# Designing a nanobody against an HPr domain-containing protein

The target is an HPr domain-containing protein from Thermodesulfobacteriota.

Target sequence: MLKEKVIIENELGLHARPAAKLAEVARRFKARVYLKKGSRTAEASSILDVLTLACQKGSTVEIWAEGEEAERALKEIITLLRSKAP

Starting nanobody, numbered sequentially rather than by an antibody scheme: QLQLQESGPGLVKPSETLSLTCTVSGGSVSTGGSESSWIRQPPGKGLEWIGHILSSGTTDYNPSLKNRVTISVDTSKNQFSLKLSSVTAADTAVYYCARLLFGGPGDFSRGQGTLVTVSS

Structure prediction before any mutation:
């Protein structure tokens, strides 16, 4: 299991549009990707699950990836989450 | 606490318009710093983002839905709505409304979902 910490820089936080992009990216890889905020965990492939984290700008989120393509999935998801674009 | 409830017909005929309403209680649909969204899950498939309307009035829609989507707000009824035109069987799904508040402590609420079947 690979893991990395990311600070959310999107002005509106991890809202429905970036959550949808995240789910799309997560589904492209032979990997399971999880987002953790404090004690809460969300599966990245689920828009509604990700939204339950209610990550605002400045939130620290830990990304966990496991599976055949875990490293590639982790890298692409970190890039997505560091984006300031909506 | 903010609570959301979807309402609308559970059965829609092909080529017609799917129309759903989300009623917001425990807060205002016009609260600044907010996003109102529609999301759906076709049977046996993952969740799909349909679109959103921000408190500023700005809308954004999933381009894969080919401009068939309209999302709007009715402040007098404290509701926001989805219209999806020219439906086919592929539009059969469980539809969810959701709201995210960006300011303060941040808050997320969603409805329980409503199944809409497109069938002749």
């Amino acid at each position: 299991m690979l893991k990395e910490k990311v600070i959310i820089e999107n002005e509106l936080g991890l809202h429905a549009r970036p959550a949808a992009k995240l789910a799309e990216v997560a589904r492209r890889f032979k990997a399971r990707v999880y987002l953790k905020k404090g004690s809460r965990t969300a599966e990245a492939s689920s828009i509604l699950d990700v939204l339950t984290l209610a990550c605002q700008k400045g939130s620290t989120v830990e990304i966990w990836a496991e599976g055949e393509e875990a490293e590639r999935a982790l890298k692409e998801i970190i890039t997505l989450l560091r984006s300031k674009a909506p | 606490q903010l609570q959301l409830q979807e309402s609308g017909p559970g059965l829609v005929k092909p080529s017609e318009t799917l129309s759903l309403t989300c009623t917001v209680s425990g807060g205002s649909v016009s609260t600044g710093g907010s996003e109102s969204s529609w999301i759906r899950q076709p049977p046996g498939k993952g969740l799909e983002w349909i679109g959103h309307i921000l408190s500023s009035g700005t809308t954004d829609y999933n381009p894969s839905l080919k401009n068939r989507v309209t999302i709007s707000v009715d402040t007098s009824k404290n509701q926001f709505s989805l219209k999806l035109s020219s439906v086919t069987a592929a539009d059969t799904a469980v539809y969810y409304c959701a709201r995210l508040l960006f300011g303060g402590p941040g808050d997320f609420s969603r409805g329980q979902g409503t199944l809409v079947t497109v069938s002749s």

All structures and outcomes here come from computed models of the binding interface, not from measurements.

## 1. F108V

A candidate should be at least as good as its parent, the best design so far. Does F108V clear that bar?

Result: No, it is predicted to fall short. The binder's Phe108, in CDR3, rests against Leu51 and Thr52 on a target helix. With valine, no reliable bound arrangement emerges, perhaps because the short side chain cannot cover that surface.

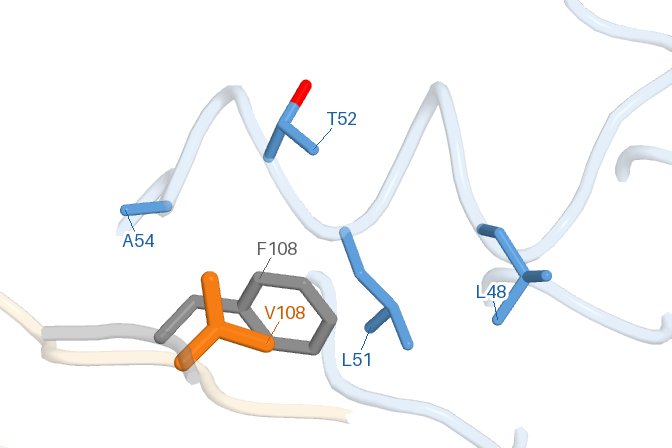
F108V near target Leu48, Leu51, Thr52 and Ala54, with the old side chain gray, the new one orange and target residues blue. Throughout, dashed lines are the polar contacts of just the one model drawn; only those that persist from model to model count as bonds in the text.

## 2. F108L

What does F108L mean for binding?

Result: Reduced binding is predicted. Leucine is longer than valine and also hydrophobic, yet the binder's placement is again uncertain. This suggests that target Leu51 and Thr52 call for the size or flat face of a ring.

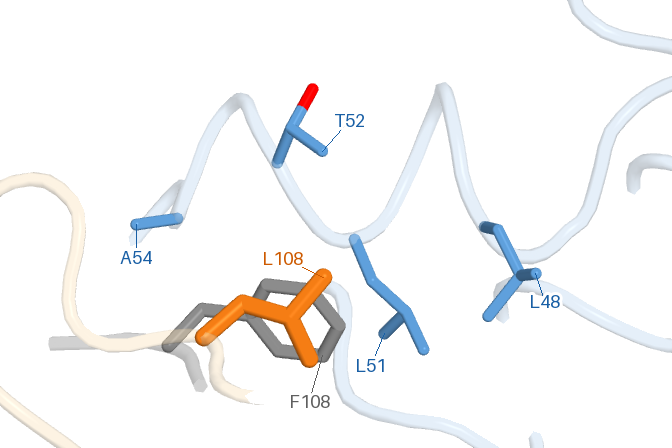
F108L beside target Leu48, Leu51, Thr52 and Ala54.

## 3. G106V

Does G106V undermine what the parent does well?

Result: Yes, it undermines predicted binding. Gly106 in the binder's CDR3 only grazes target Gln56, and the valine candidate cannot be placed with confidence. A side chain that branches so near the backbone may crowd or distort the loop.

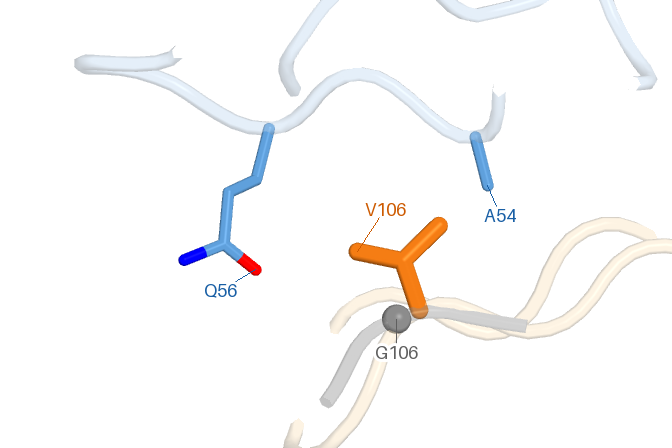
G106V beside target Ala54 and Gln56.

## 4. S37G

Is S37G at least as good as the parent?

Result: No, its modelled binding falls short. Ser37 in the binder's CDR1 lightly touches target Ala16, and glycine leaves no dependable model of the complex. Removing the side chain may open a gap or loosen the backbone.

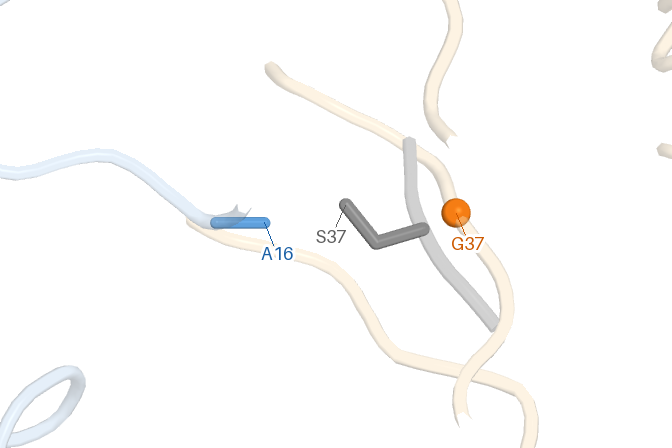
S37G beside target Ala16.

## 5. E35D, D60T, G103R and F108L

How do these four mutations together affect binding?

Result: Predicted binding is reduced, and the bound arrangement is uncertain. In the parent, Glu35 hydrogen-bonds to target His15 and the backbone of Ala16, Asp60 forms a salt bridge with target Arg17, and Gly103 skims target Gln56. Aspartate shortens the reach at 35, threonine removes the charge at 60, and arginine adds bulk at 103. F108L is unfavorable alone, so the others cannot be judged separately.

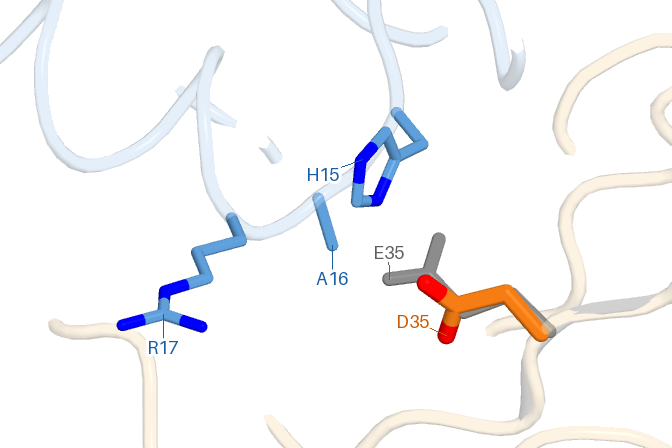
E35D, with the candidate laid onto the parent's pose, near target His15, Ala16 and Arg17.

## 6. G106A

Does G106A undermine the parent's strengths?

Result: No, it is predicted to build on them, and the candidate becomes the parent. Where glycine only brushes target Gln56, the binder's Ala106 packs against both Ala54 and Gln56. A methyl group seems to fill a space that suits valine poorly.

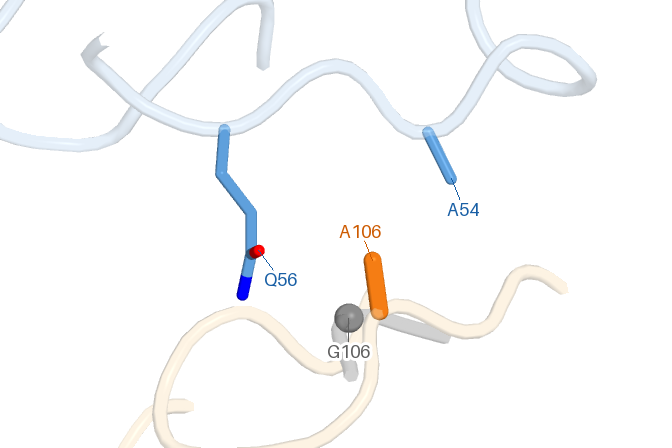
G106A beside target Ala54 and Gln56.

## 7. F102W, G103K, P105D and D107S

With these four CDR3 mutations, does the candidate reach the parent's standard?

Result: Yes, it is predicted to surpass it, and all four carry forward. Like the phenylalanine it replaces, binder Trp102 lies against target Leu12 and hydrogen-bonds through its backbone to Gln56. Binder Lys103 now grazes target Gln56, Ser107 keeps a faint contact with target Ala54, and position 105 still has no lasting partner. Binder Ile39 loses its contact with target Ile47. These shifts do not explain the gain, and no single mutation can take the credit.

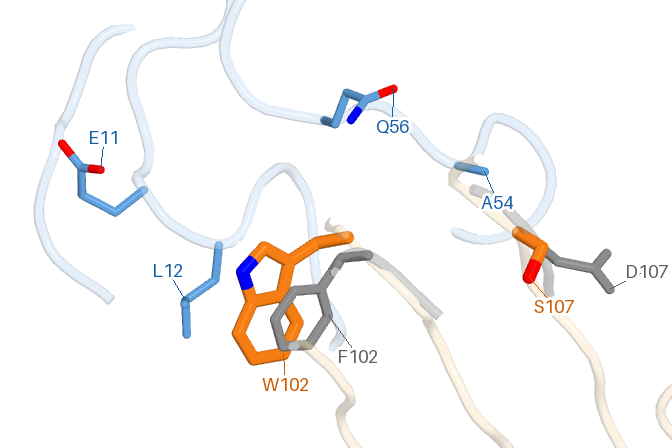
F102W and D107S with target Glu11, Leu12, Ala54 and Gln56.

## 8. G104P

What is the binding consequence of G104P?

Result: Weaker binding is expected. The backbone of binder Gly104, in CDR3, hydrogen-bonds to target Gln56. Proline, which restricts the backbone and has no amide hydrogen, loses that bond. New framework contacts with target Ser46 and Ile47 apparently do not compensate.

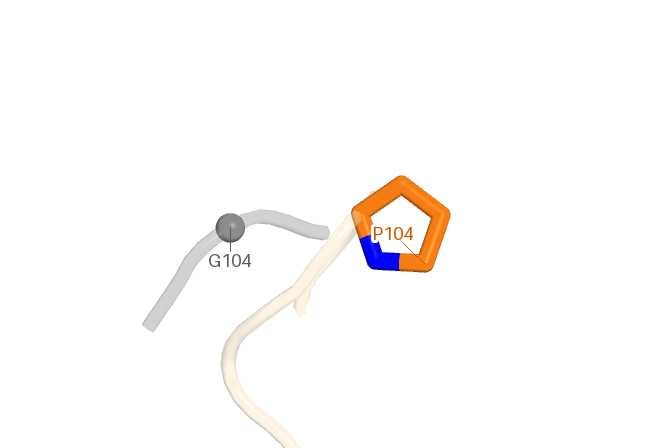
G104P, with no target residue close enough to be drawn.

## 9. L54V, W102R, S107N and F108L

Does this combination undermine what the parent does well?

Result: Yes, predicted binding is far worse, with no trustworthy placement. Binder Leu54, in CDR2, and Trp102 both cover target Leu12; one shrinks and the other becomes charged. The candidate also alters Ser107, near target Ala54, and loses the ring over target Leu51 and Thr52. F108L probably contributes, but its share is unknown.

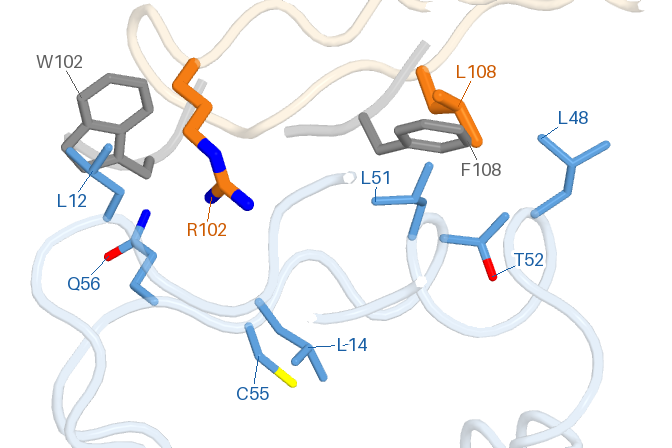
F108L and W102R with target residues including Leu12, Leu51, Thr52 and Gln56.

## 10. S34I, W102L, K103E and A106P

Does this set clear the parent's bar?

Result: Yes, it roughly matches it in prediction, though the parent stays. Binder Leu102 keeps the backbone bond to target Gln56 but no longer packs against Leu12, while Pro106 preserves alanine's contacts with target Ala54 and Gln56. Binder Glu103 loses lysine's faint contact, position 34 remains unengaged, and Leu47 picks up target Ile47. The mutations may each be tolerated, or their effects may cancel.

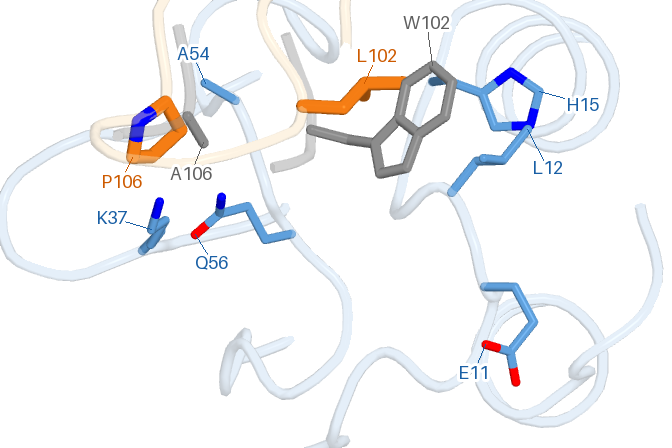
W102L and A106P with target residues including Leu12, His15, Ala54 and Gln56.

## 11. T58S

How does T58S affect binding?

Result: Predicted binding is essentially unaltered, and the parent stays. Neither side chain at this CDR2 position steadily contacts the target, so the lost methyl probably matters little. Binder Ile39 and Leu47 gain contacts with target Ile47 without evident benefit.

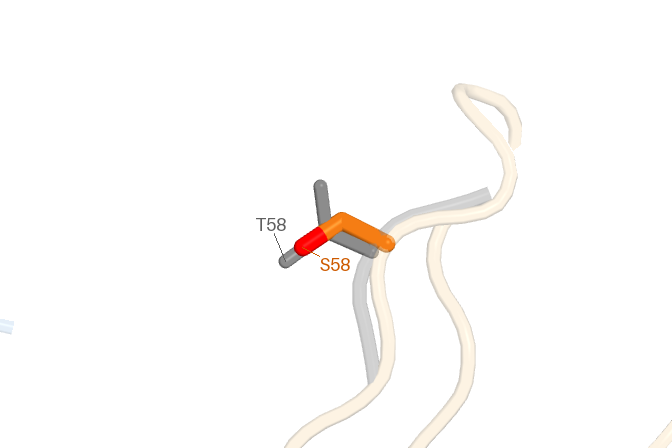
T58S, with no target residue near enough to show.

## 12. F108L

Does F108L undermine the current parent?

Result: Yes, severely, according to the prediction. Replacing the binder's ring over target Leu51 and Thr52 again leaves the complex unresolved. The CDR3 mutations adopted so far do not make Phe108 dispensable.

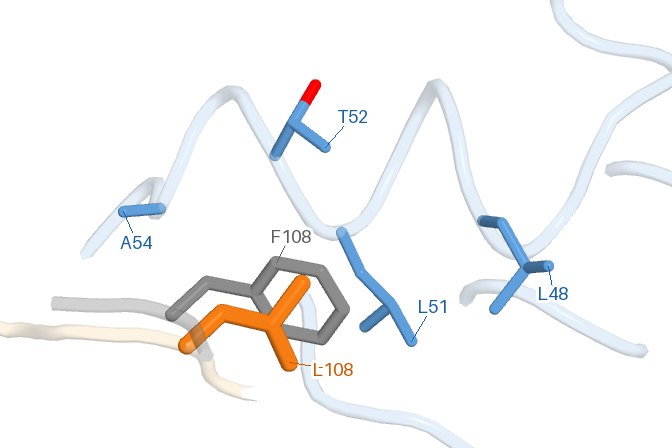
F108L near target Leu48, Leu51, Thr52 and Ala54.

## 13. H52Y

Does H52Y measure up to the parent?

Result: Yes, it is predicted to be about equal, but is not adopted. His52 in the binder's CDR2 skims target His15 and Arg17, whereas the larger tyrosine packs against His15. Two losses may offset this: binder Glu35's packing on target Ala16, and binder Trp102's backbone bond to target Gln56.

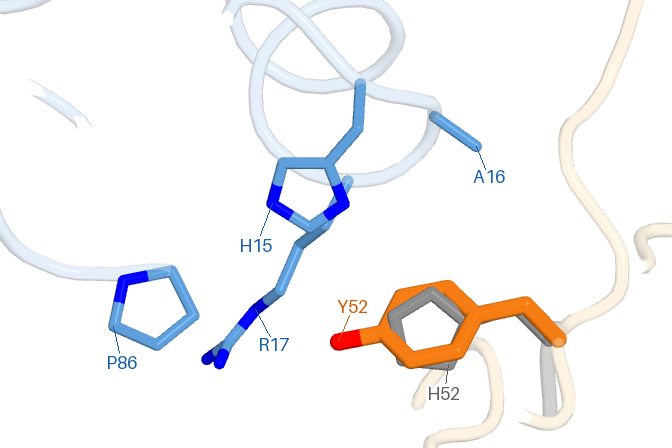
H52Y with target His15, Ala16, Arg17 and Pro86.

## 14. W102V

What does W102V mean for binding?

Result: Computed binding is about the same, so tryptophan stays. Valine retains both the packing on target Leu12 and the backbone bond to Gln56, while binder Ile39 and Leu47 gain contact with target Ile47. A large ring appears unnecessary here.

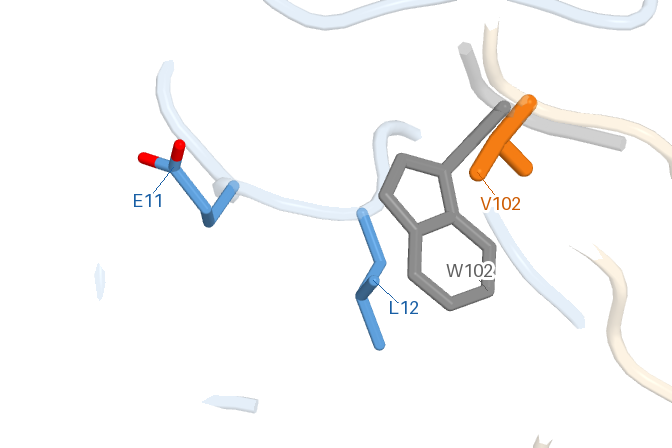
W102V beside target Glu11 and Leu12.

## 15. G104Y

Does G104Y undercut the parent's strengths?

Result: Yes, it is predicted to undercut them. Binder Tyr104 merely brushes target Gln56, and the backbone bonds from both 104 and 102 to that residue disappear, although binder Leu47 gains target Ile47. Together with G104P, this suggests that the loop relies on glycine's small size or flexibility.

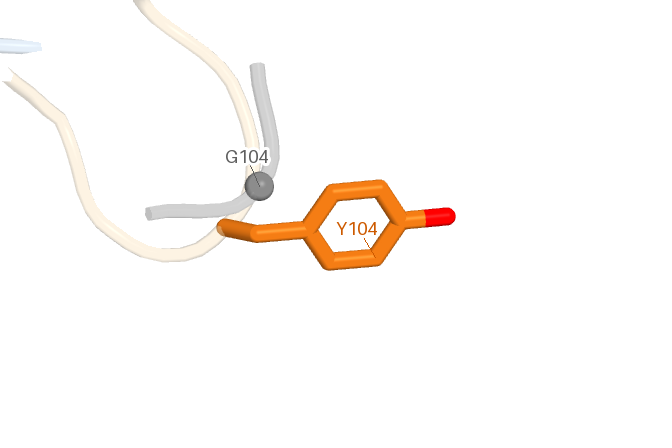
G104Y, with no target residue within drawing range.

## 16. S37M

Is S37M at least as good as the parent?

Result: Yes, it surpasses it in predicted binding and becomes the parent. Serine hardly reaches target Ala16, but the long, flexible methionine packs against both Ala16 and Leu51. Binder Ile39 and Trp49 also gain target Ile47, and His52 gains target Ala16, while Tyr96 loses target Leu48. Filling a hydrophobic gap would explain this and fit glycine's poor showing.

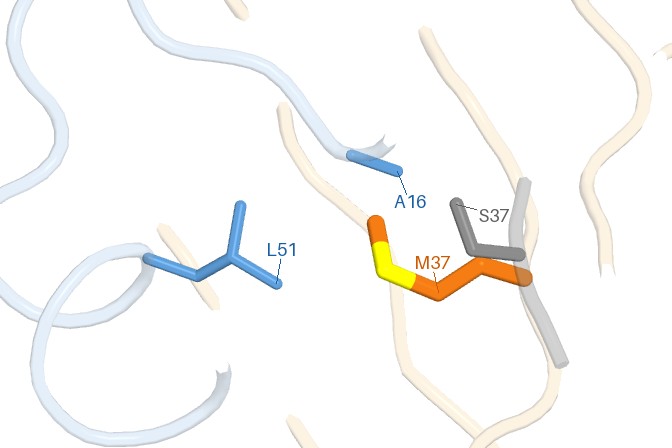
S37M beside target Ala16 and Leu51.

## 17. E35V

What is the binding consequence of E35V?

Result: Greatly reduced binding is predicted. Glu35 in the binder's CDR1 hydrogen-bonds to target His15 and the Ala16 backbone. Valine's side chain can do neither and scarcely reaches His15. Framework contacts with target Ala20 and Ile47 are also lost. Binder Trp102 makes new contacts with target Ala54, Cys55 and the Leu12 backbone, but these seem a poor substitute for the polar anchor.

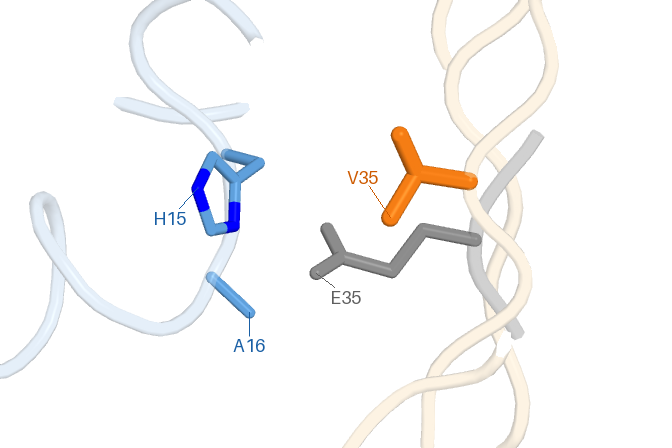
E35V beside target His15 and Ala16.

## 18. L100H

Does L100H undermine what the parent does well?

Result: Yes, modelled binding drops sharply. Leu100 in the binder's CDR3 sits against target His15 and Ala54, while histidine keeps only His15. Binder Glu35 loses its hydrogen bond to target His15, and binder His52 and Asp60 stop packing against target Ala16 and Arg17, respectively. A polar ring here may unsettle the neighboring interactions.

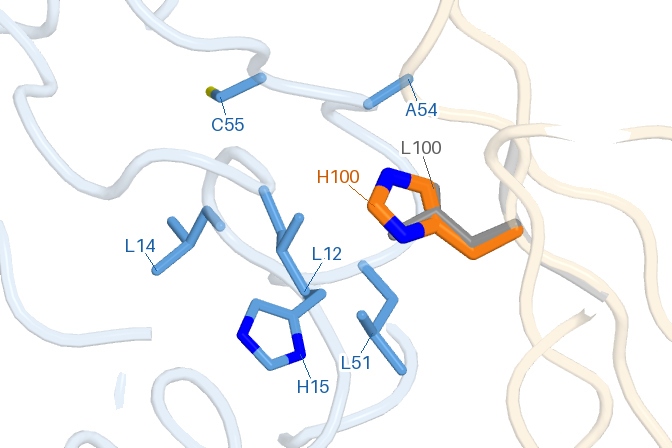
L100H with target residues including Leu12, His15, Leu51 and Ala54.

## 19. L101R

Does L101R clear the parent's bar?

Result: Yes, it is predicted to surpass it, and the mutation is kept. Neither leucine nor arginine at this CDR3 position steadily touches the target. Binder Tyr96 regains target Leu48, while Glu35 stops packing against target Ala16 but keeps its hydrogen bonds. The contacts do not clearly explain the gain.

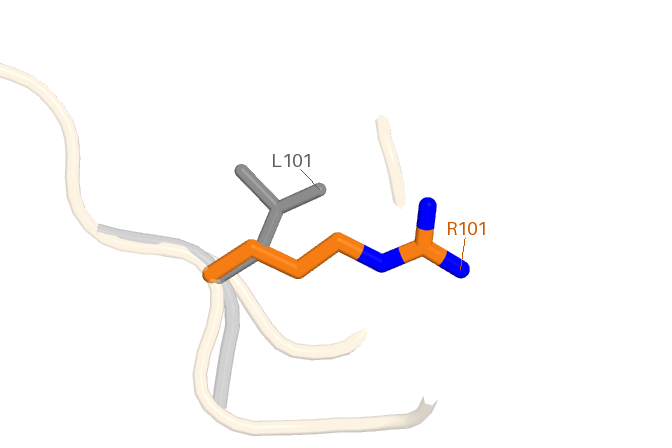
L101R, with no target residue close enough to appear.

## What this target wants from a binder

Candidate 19 is the best overall, with a confidently modelled interface and far better predicted binding than the start. It carries S37M, L101R, F102W, G103K, P105D, G106A and D107S.

Final sequence: QLQLQESGPGLVKPSETLSLTCTVSGGSVSTGGSESMWIRQPPGKGLEWIGHILSSGTTDYNPSLKNRVTISVDTSKNQFSLKLSSVTAADTAVYYCARLRWKGDASFSRGQGTLVTVSS

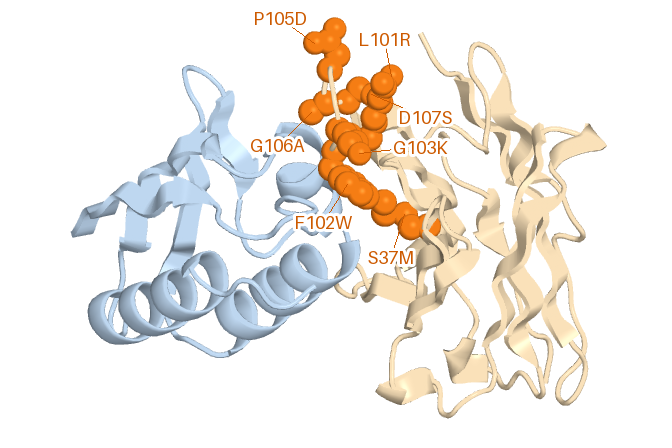
The whole final complex, with the target pale blue, the binder pale orange and side chains that differ from the start as orange spheres.

The predictions favor hydrophobic cover for the target's helices: aromatic Phe108 over target Leu48, Leu51 and Thr52, and long, nonpolar Met37 against target Ala16 and Leu51. Binder framework residues Ile39, Leu47, Trp49, Tyr96 and Arg110 extend that cover around target Ile47 and Leu48, though none is varied here.

Around target His15, they favor a hydrogen-bonding glutamate at binder position 35 and a nonpolar leucine at 100. Binder Asp60 adds a salt bridge to target Arg17, but is never tested alone. Near target Ala54 and Gln56, they favor glycine at 104 and a compact residue such as alanine at 106. Binder position 102 accepts tryptophan or valine against target Leu12, and Arg101 helps without steady contact.

The predictions argue against replacing Phe108 with smaller aliphatic residues, giving up Gly104 for proline or tyrosine, and placing valine at 35 or 106, glycine at 37 or histidine at 100.